The starting design was a 72-residue minibinder that lay against the tail terminator protein of an Appavirus, using mainly its first and third helices.

Target sequence: MTTWLRELRYAVADTTAAESAGLITWRRPDGPEPVYLPSEIGIHGVVMPESPDEAIALNLYPVQESPDTIVGAQFRMRAKTDSRLDLIEDALSNCWLDRWGGTLGGIRLVLATWASGASLGQDQNGRLERSANVYLRVERPLAHRTT

Starting binder: MFERLFRFLDNFDLIFQERYNRARRGGRALTEAEINQYFDDFLRENPDLSETERRIAEFMREEYLEVLRESQ

Computed backbone of the complex, before any changes:
């Protein structure tokens, strides 16, 4: 993962947690992924952790490079009940559905749109998982792009 | 859009997650060869993917390989 994309992922996580009304927590990794308390719904990178029961994994992927950059953000969410997943998904959509403007880690956001969602069923411990994909149209600093 | 790609990635991620977490309790994670096999099979079975879809698949392959390497 490139440096700018990693910083964008951190900014997405930070914004998500900050706008979750205290539901979601994020700690910036300093080496290994942070460990969250059982009372916290933490955002992790790439891999969903074994515990605690409620968690979010966030991945970014490139969708389009020109004329504007579009980056996909996939949130995987896990909880023990659909009602808890509904709360998490509501917090995500409240943050990212049709979000206009601002910056994400020094990168200008043009528009965020809700692209898809899916139920992923249960894990081996009966916990429920969903995925949601958000498309982030951003202004990537491409001044250094060579011909 | 990208429905086949996201279906594959969602399914693969569940498999990867399960094996990754089991490895911490004495089970076995997916190997690099197994990760490559899943992605190679998906690409072979879907030769009509767009350049964008192929690029996303290759990007995600490398992300999972990096996670595996960092865990060892």
């Amino acid at each position: 993962m490139t440096t700018w994309l990693r910083e964008l992922r951190y900014a997405v996580a930070d914004t998500t947690a900050a706008e979750s009304a205290g539901l979601i927590t994020w700690r910036r990794p300093d080496g290994p992924e942070p460990v969250y308390l059982p009372s916290e719904i933490g955002i992790h990178g790439v891999v969903m952790p074994e515990s605690p029961d409620e968690a979010i994994a966030l991945n970014l992927y490139p969708v389009q490079e020109s004329p504007d950059t579009i980056v996909g953000a996939q949130f995987r969410m896990r909880a023990k009940t659909d009602s808890r997943l509904d709360l998490i998904e509501d917090a995500l959509s409240n943050c990212w559905l049709d979000r206009w403007g601002g910056t994400l880690g020094g990168i200008r956001l043009v528009l965020a749109t809700w692209a898809s969602g899916a139920s992923l069923g249960q894990d081996q411990n009966g916990r429920l998982e969903r995925s949601a994909n958000v498309y982030l149209r951003v202004e990537r600093p491409l001044a250094h792009r060579t011909t | 859009m990208f429905e086949r790609l996201f279906r594959f990635l969602d399914n693969f991620d569940l498999i990867f997650q399960e094996r990754y977490n089991r490895a911490r309790r004495g089970g076995r994670a997916l190997t690099e060869a197994e990760i490559n096999q899943y992605f190679d099979d998906f690409l072979r079975e879907n030769p009509d993917l767009s350049e964008t879809e192929r690029r996303i698949a290759e990007f995600m392959r490398e992300e999972y390989l990096e996670v595996l390497r960092e865990s060892q």

Binder helix 1 ran from the target's strands, where Asp10 hydrogen-bonded to Gln74 and Ser131, to the target loop spanning Val47 to Glu50. Helix 3 laid mostly nonpolar side chains against the target's Leu5, Val46 and the strand from Asn59 to Val63.

All structures and effects here were computed, with each outcome decided by a score for the predicted interface and never by an experiment. Each round edited the best design so far, called the incumbent, and was compared with it.

## Round 1: Tyr64 and Val67

Y64L+V67I changed two helix 3 residues that both rested on the target's Val46. The variant was inferior by the score and was dropped. It could not be placed reliably on the target. Both replacements were hydrophobic, so shape may have mattered around Val46, though neither edit was tested alone.

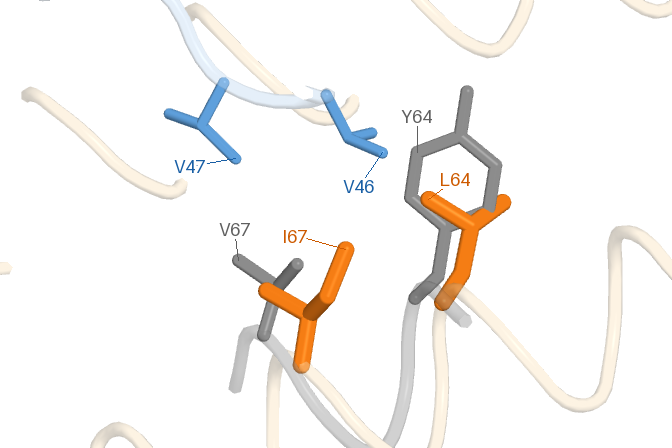
Y64L+V67I near the target's Val46 and Val47, with old side chains in gray, new ones in orange and target residues in blue. These views use one predicted model apiece and draw its polar contacts as dashes; the discussion ignores those that don't recur across predictions.

## Round 2: Gln17 and Thr52

In Q17Y+T52D, the binder's Gln17 had lain against the target's Met48, and its Thr52 against Val63. The score judged the pair far inferior, and the start remained the incumbent. No trustworthy complex emerged. A bulky ring beside the loop or a charge beside a valine could each have been responsible.

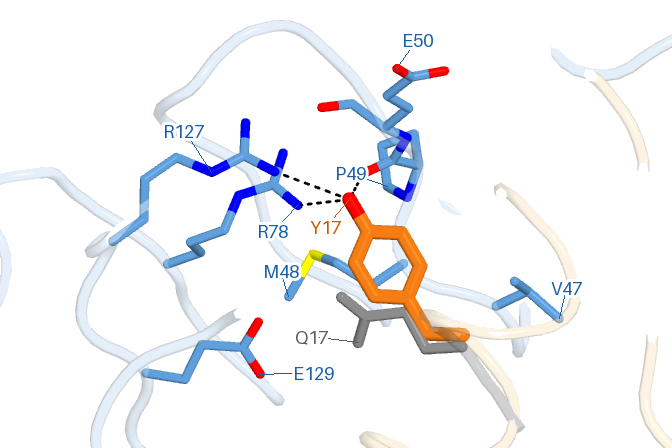
Q17Y beside the target's Val47, Met48, Arg78 and Glu129.

## Round 3: Phe59

F59L shrank a helix 3 side chain that touched the target's Leu5, Tyr61 and Pro62. This single edit was far inferior by the score and was discarded. The binder's position became uncertain. A flat aromatic ring suits tyrosine and proline surfaces, and leucine probably could not span the same patch.

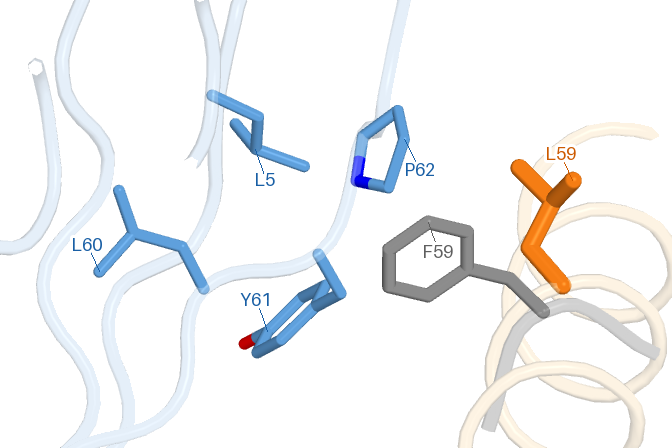
F59L among the target's Leu5, Tyr61 and Pro62.

## Round 4: Leu14

L14S replaced a helix 1 leucine that only grazed the target's Leu120 and Glu129. The result was superior by the score and became the incumbent. Ser14 hydrogen-bonded to the target's Arg76, as did the backbone of the binder's Asp10, while Gln17 gained a bond to the target's Met48 backbone. A small hydroxyl group apparently suited these polar surroundings better than an underused hydrophobic group.

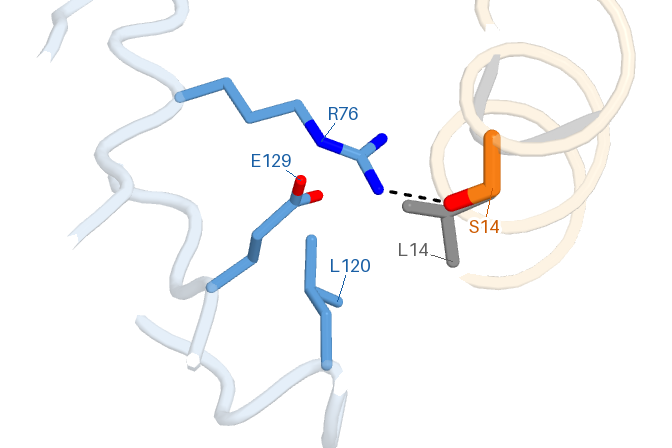
L14S beside the target's Arg76, Leu120 and Glu129.

## Round 5: Gln17

Q17Y was next made alone. The binder's Gln17 now touched the target's Val47 and Met48 and bonded to the latter's backbone. By the score, tyrosine was far inferior, and glutamine stayed. The prediction gave no dependable arrangement, suggesting that a rigid ring could not replace a slender amide here. This edit might therefore have sufficed to explain round 2.

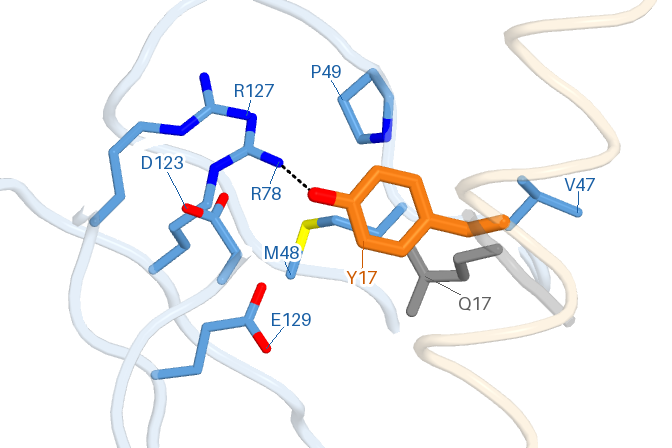
Q17Y near the target's Val47, Met48, Pro49 and Glu129.

## Round 6: Asn21

N21S shortened a helix 1 residue that bonded to the target's Met48 backbone and leaned on Glu50. It proved inferior by the score and was not kept. Ser21 still touched Glu50, but the hydrogen bond was gone. Serine was probably too short to reach the backbone that asparagine's amide had engaged.

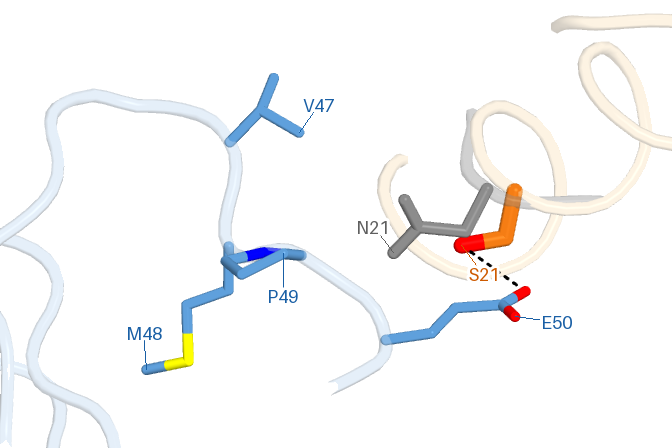
N21S against the target loop from Val47 to Glu50.

## Round 7: Phe6 and Ile56

F6M+I56Y altered both binding helices. Phe6 had contacted the target's Tyr61 and Asn133, and Ile56 its Tyr61 and Val63. The incumbent held, as the variant was far inferior by the score. With no credible placement to inspect, the cause stayed open. Removing one ring and adding another may have upset the fit around Tyr61.

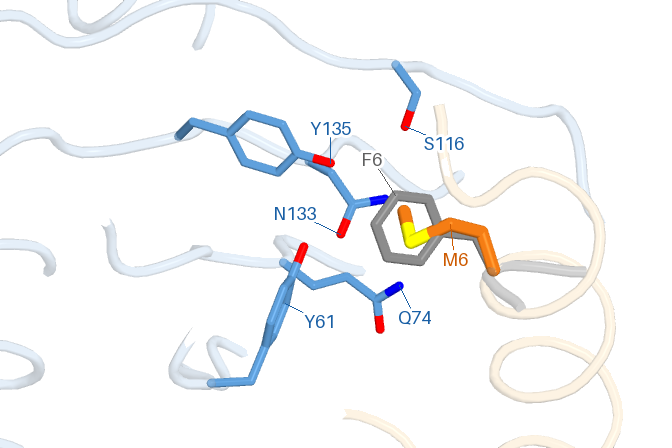
F6M, overlaid on the incumbent's pose, with the target's Tyr61, Ser116, Asn133 and Tyr135.

## Round 8: Glu18 and Glu63

E18D+E63A trimmed two binder glutamates. Glu18 had hydrogen-bonded to the target's Gln124, while Glu63 had touched the target's Met1 and bonded to its backbone. The score rated the combination far inferior, so both glutamates stayed. The modelled complex was unreliable. Aspartate has less reach and alanine has no side-chain bonding group, so either edit could have cost a polar contact.

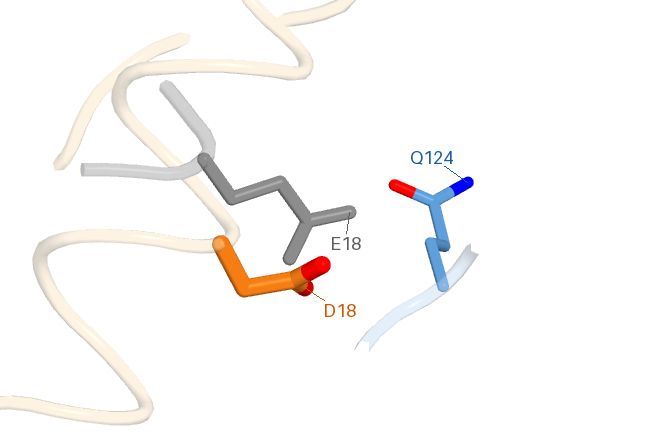
E18D next to the target's Gln124.

## Round 9: Phe2 and Tyr20

F2V+Y20W changed Phe2, a binder loop residue lying on the target's Val63 and Tyr135, and Tyr20, which covered Val47. This variant was inferior by the score and was set aside.

Trp20 still covered Val47, but Val2 made no consistent contact. The binder's Phe6 shifted from the target's Tyr61 to Ala115 and Ser116, and Leu9 met Tyr61 instead. Binder residues Phe16 and Glu18 lost their contacts with Val47 and Gln124. Valine may have been too short, although tryptophan could also have driven the rearrangement.

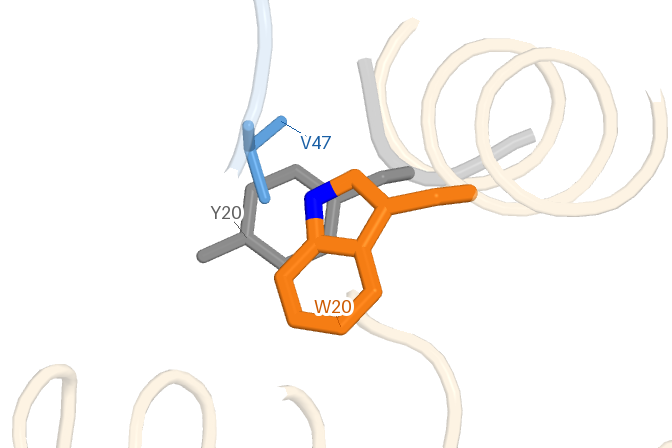
Y20W beside the target's Val47.

## Round 10: Thr52

T52L enlarged the helix 3 residue that sat on the target's Val63. The edit came out far inferior by the score, and threonine was retained. Leu52 still touched Val63, but the binder's Arg55 lost a hydrogen bond to that residue's backbone. The site may have needed threonine's compact, uncharged shape, though the contacts did not explain so large a drop.

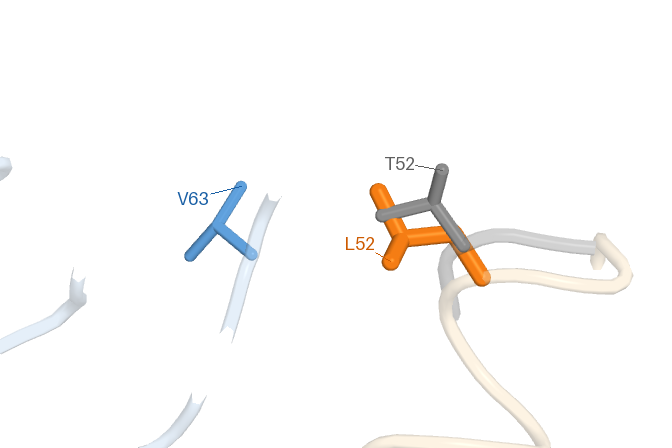
T52L against the target's Val63.

## Round 11: Arg25

R25L removed the helix 1 charge that formed a salt bridge with the target's Glu50. Leucine was inferior by the score and went no further. It found no lasting partner, and the binder's Glu18 also slipped off Gln124. Losing a positive charge near an acidic residue was the likely cost.

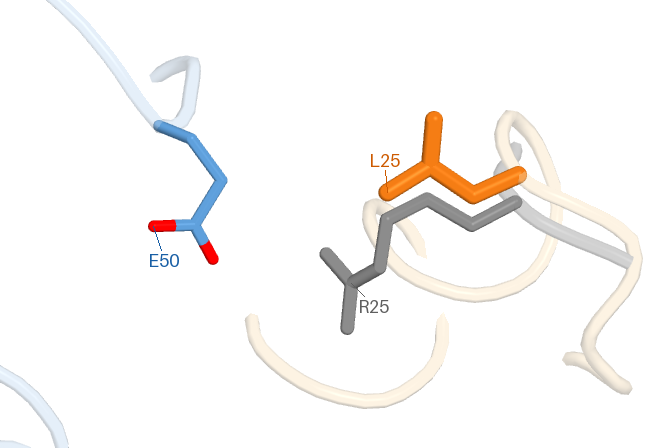
R25L near the target's Glu50.

## Round 12: Arg22 and Glu66

R22K+E66W changed two binder residues that by then only brushed the target, Arg22 at Gln124 and Glu66 at Met1. The score found the pair inferior, leaving the incumbent in place. Lys22 remained marginal and Trp66 made no stable contact, while Gln17 gained a bond to the target's Val46 backbone. These contacts did not account for the decline.

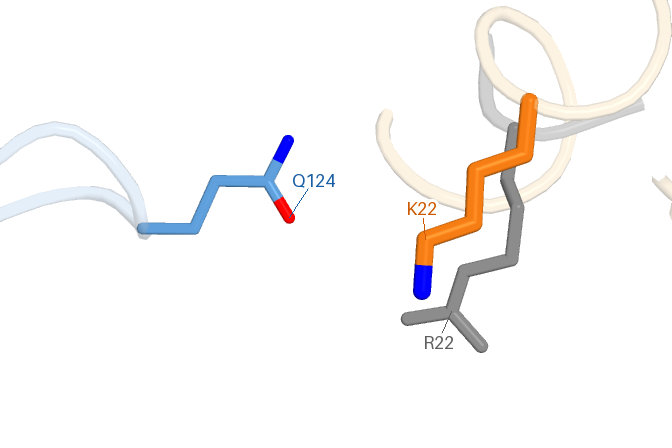
R22K near the target's Gln124.

## Round 13: Arg25

R25K put another basic residue in place of the arginine paired with the target's Glu50. The two designs were about level by the score, so arginine stayed. Lys25 scarcely reached Glu50, and Gln17 again bonded to the target's Val46 backbone. Taken with round 11, this suggested that a nearby positive charge mattered more than a close salt bridge.

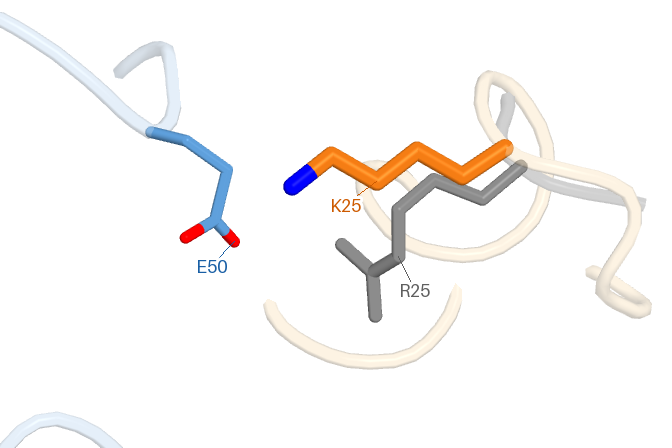
R25K near the target's Glu50.

## Round 14: Ser14

S14D placed an acid where the binder's serine had hydrogen-bonded to the target's Arg76. It was inferior by the score, and Ser14 was kept. Asp14 formed a salt bridge with Arg76 but also lay close to the target's Glu129. Elsewhere, the binder's Gln17 gained the Val46 backbone bond and Arg55 lost its bond to Val63. Repulsion from Glu129 plausibly outweighed the new attraction, so this position seemed to prefer a neutral polar group to either leucine or an acid.

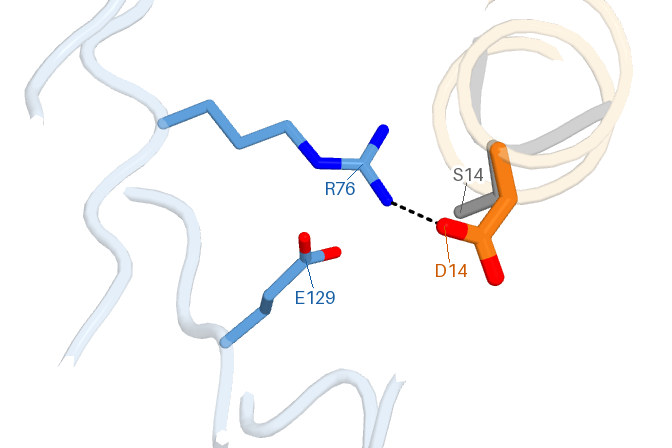
S14D with the target's Arg76 and Glu129.

## Round 15: Met1 and Met60

M1R+M60L replaced two binder methionines. In the incumbent, Met1 had no regular target contact and Met60 only skimmed the target's Tyr61. The variant was far superior by the score, and both edits were carried forward.

Leu60 settled against Tyr61, whereas Arg1 still had no regular partner. The binder's Phe6 gained contact with the target's Ser116, Gln17 bonded to the Val46 backbone, and Arg55 lost its bond to Val63. Leucine, branched and helix-friendly, may have fitted the ring better than flexible methionine, but its share of the gain was never isolated.

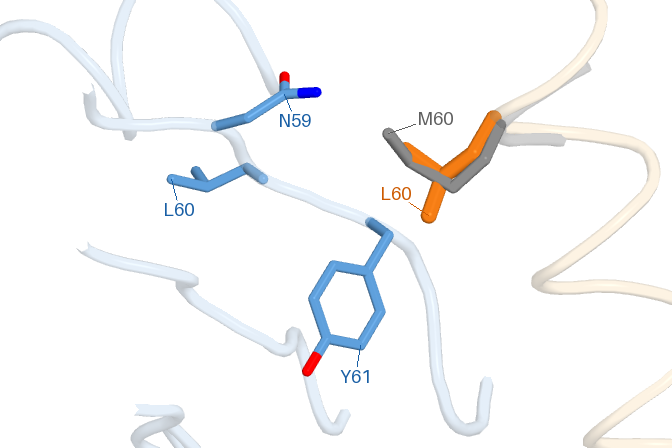
M60L beside the target's Asn59, Leu60 and Tyr61.

## Round 16: Asp13

D13G removed a helix 1 side chain that lay against the target's Arg76 and formed a salt bridge with it. Glycine was superior by the score and entered the incumbent.

Gly13 hardly met Arg76. The binder's Gln17 traded its Val46 bond for one to the target's Glu129 and packed against Met48, while Asn21 gained contact with Pro49. Glycine usually destabilizes helices, but here the freed space may have let helix 1 seat better, outweighing the lost ion pair.

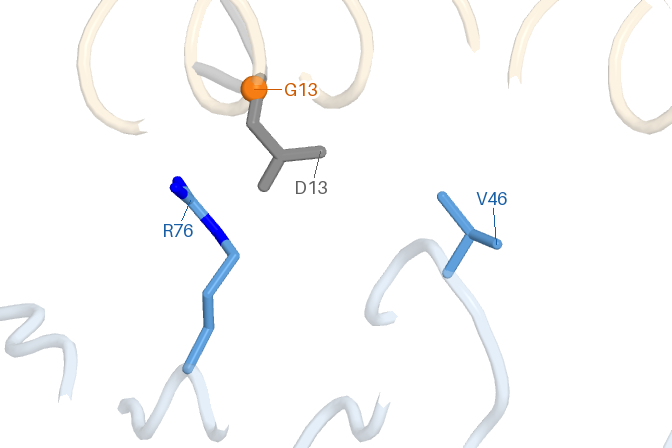
D13G near the target's Val46 and Arg76.

## Round 17: Phe2

F2M exchanged the binder ring lying on the target's Val63 and Tyr135 for a flexible chain. The score showed essentially no change, and Phe2 was retained. Met2 kept only the Tyr135 contact, suggesting that a long hydrophobic side chain reaching that ring was enough.

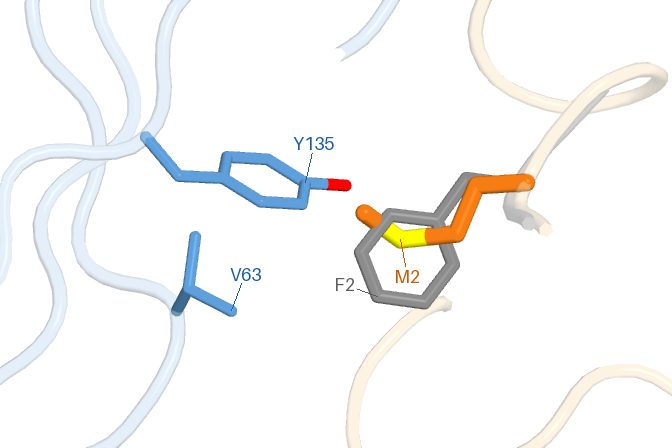
F2M beside the target's Val63 and Tyr135.

## What the predictions favored

The best design was the incumbent from round 16, carrying M1R+D13G+L14S+M60L. It was far superior to the start by the score, and its interface was predicted with confidence.

Final binder: RFERLFRFLDNFGSIFQERYNRARRGGRALTEAEINQYFDDFLRENPDLSETERRIAEFLREEYLEVLRESQ

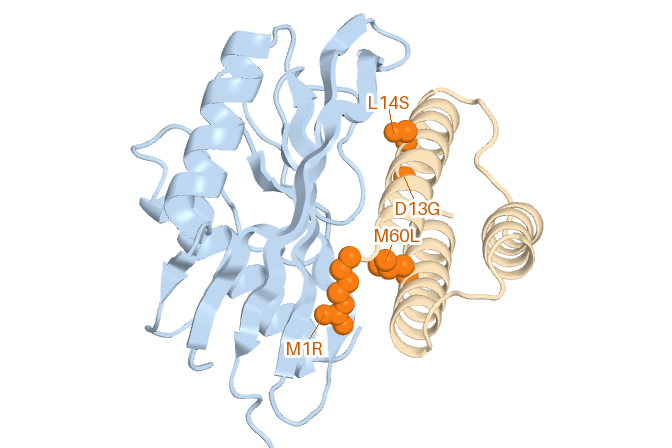
The whole final complex, with the target in pale blue, the binder in pale orange and side chains that differ from the start as orange spheres.

Around the target's Tyr61, Pro62 and Val63, the predictions favored closely fitted side chains: an aromatic ring at binder position 59 and compact threonine at 52, with leucine acceptable at neither. Position 2 accepted phenylalanine or methionine against Tyr135. Leu60 was favored, along with Arg1, on joint evidence. The cases for keeping Phe6, Glu18, Tyr20, Ile56, Glu63, Tyr64 and Val67 likewise rested only on paired edits.

Along helix 1, the predictions favored glycine at 13 and a small, neutral hydrogen-bonding residue at 14, facing the target's Arg76. They also favored amides at 17 and 21 that reached the Met48 backbone, and a positive charge at 25 near Glu50. The binder's Asp10 kept its bonds to Gln74 and Ser131 but was never varied. The changes to avoid were a bulky ring at 17, a shorter side chain at 21, loss of the charge at 25, and an acid at 14, where pairing with Arg76 also brought it close to Glu129.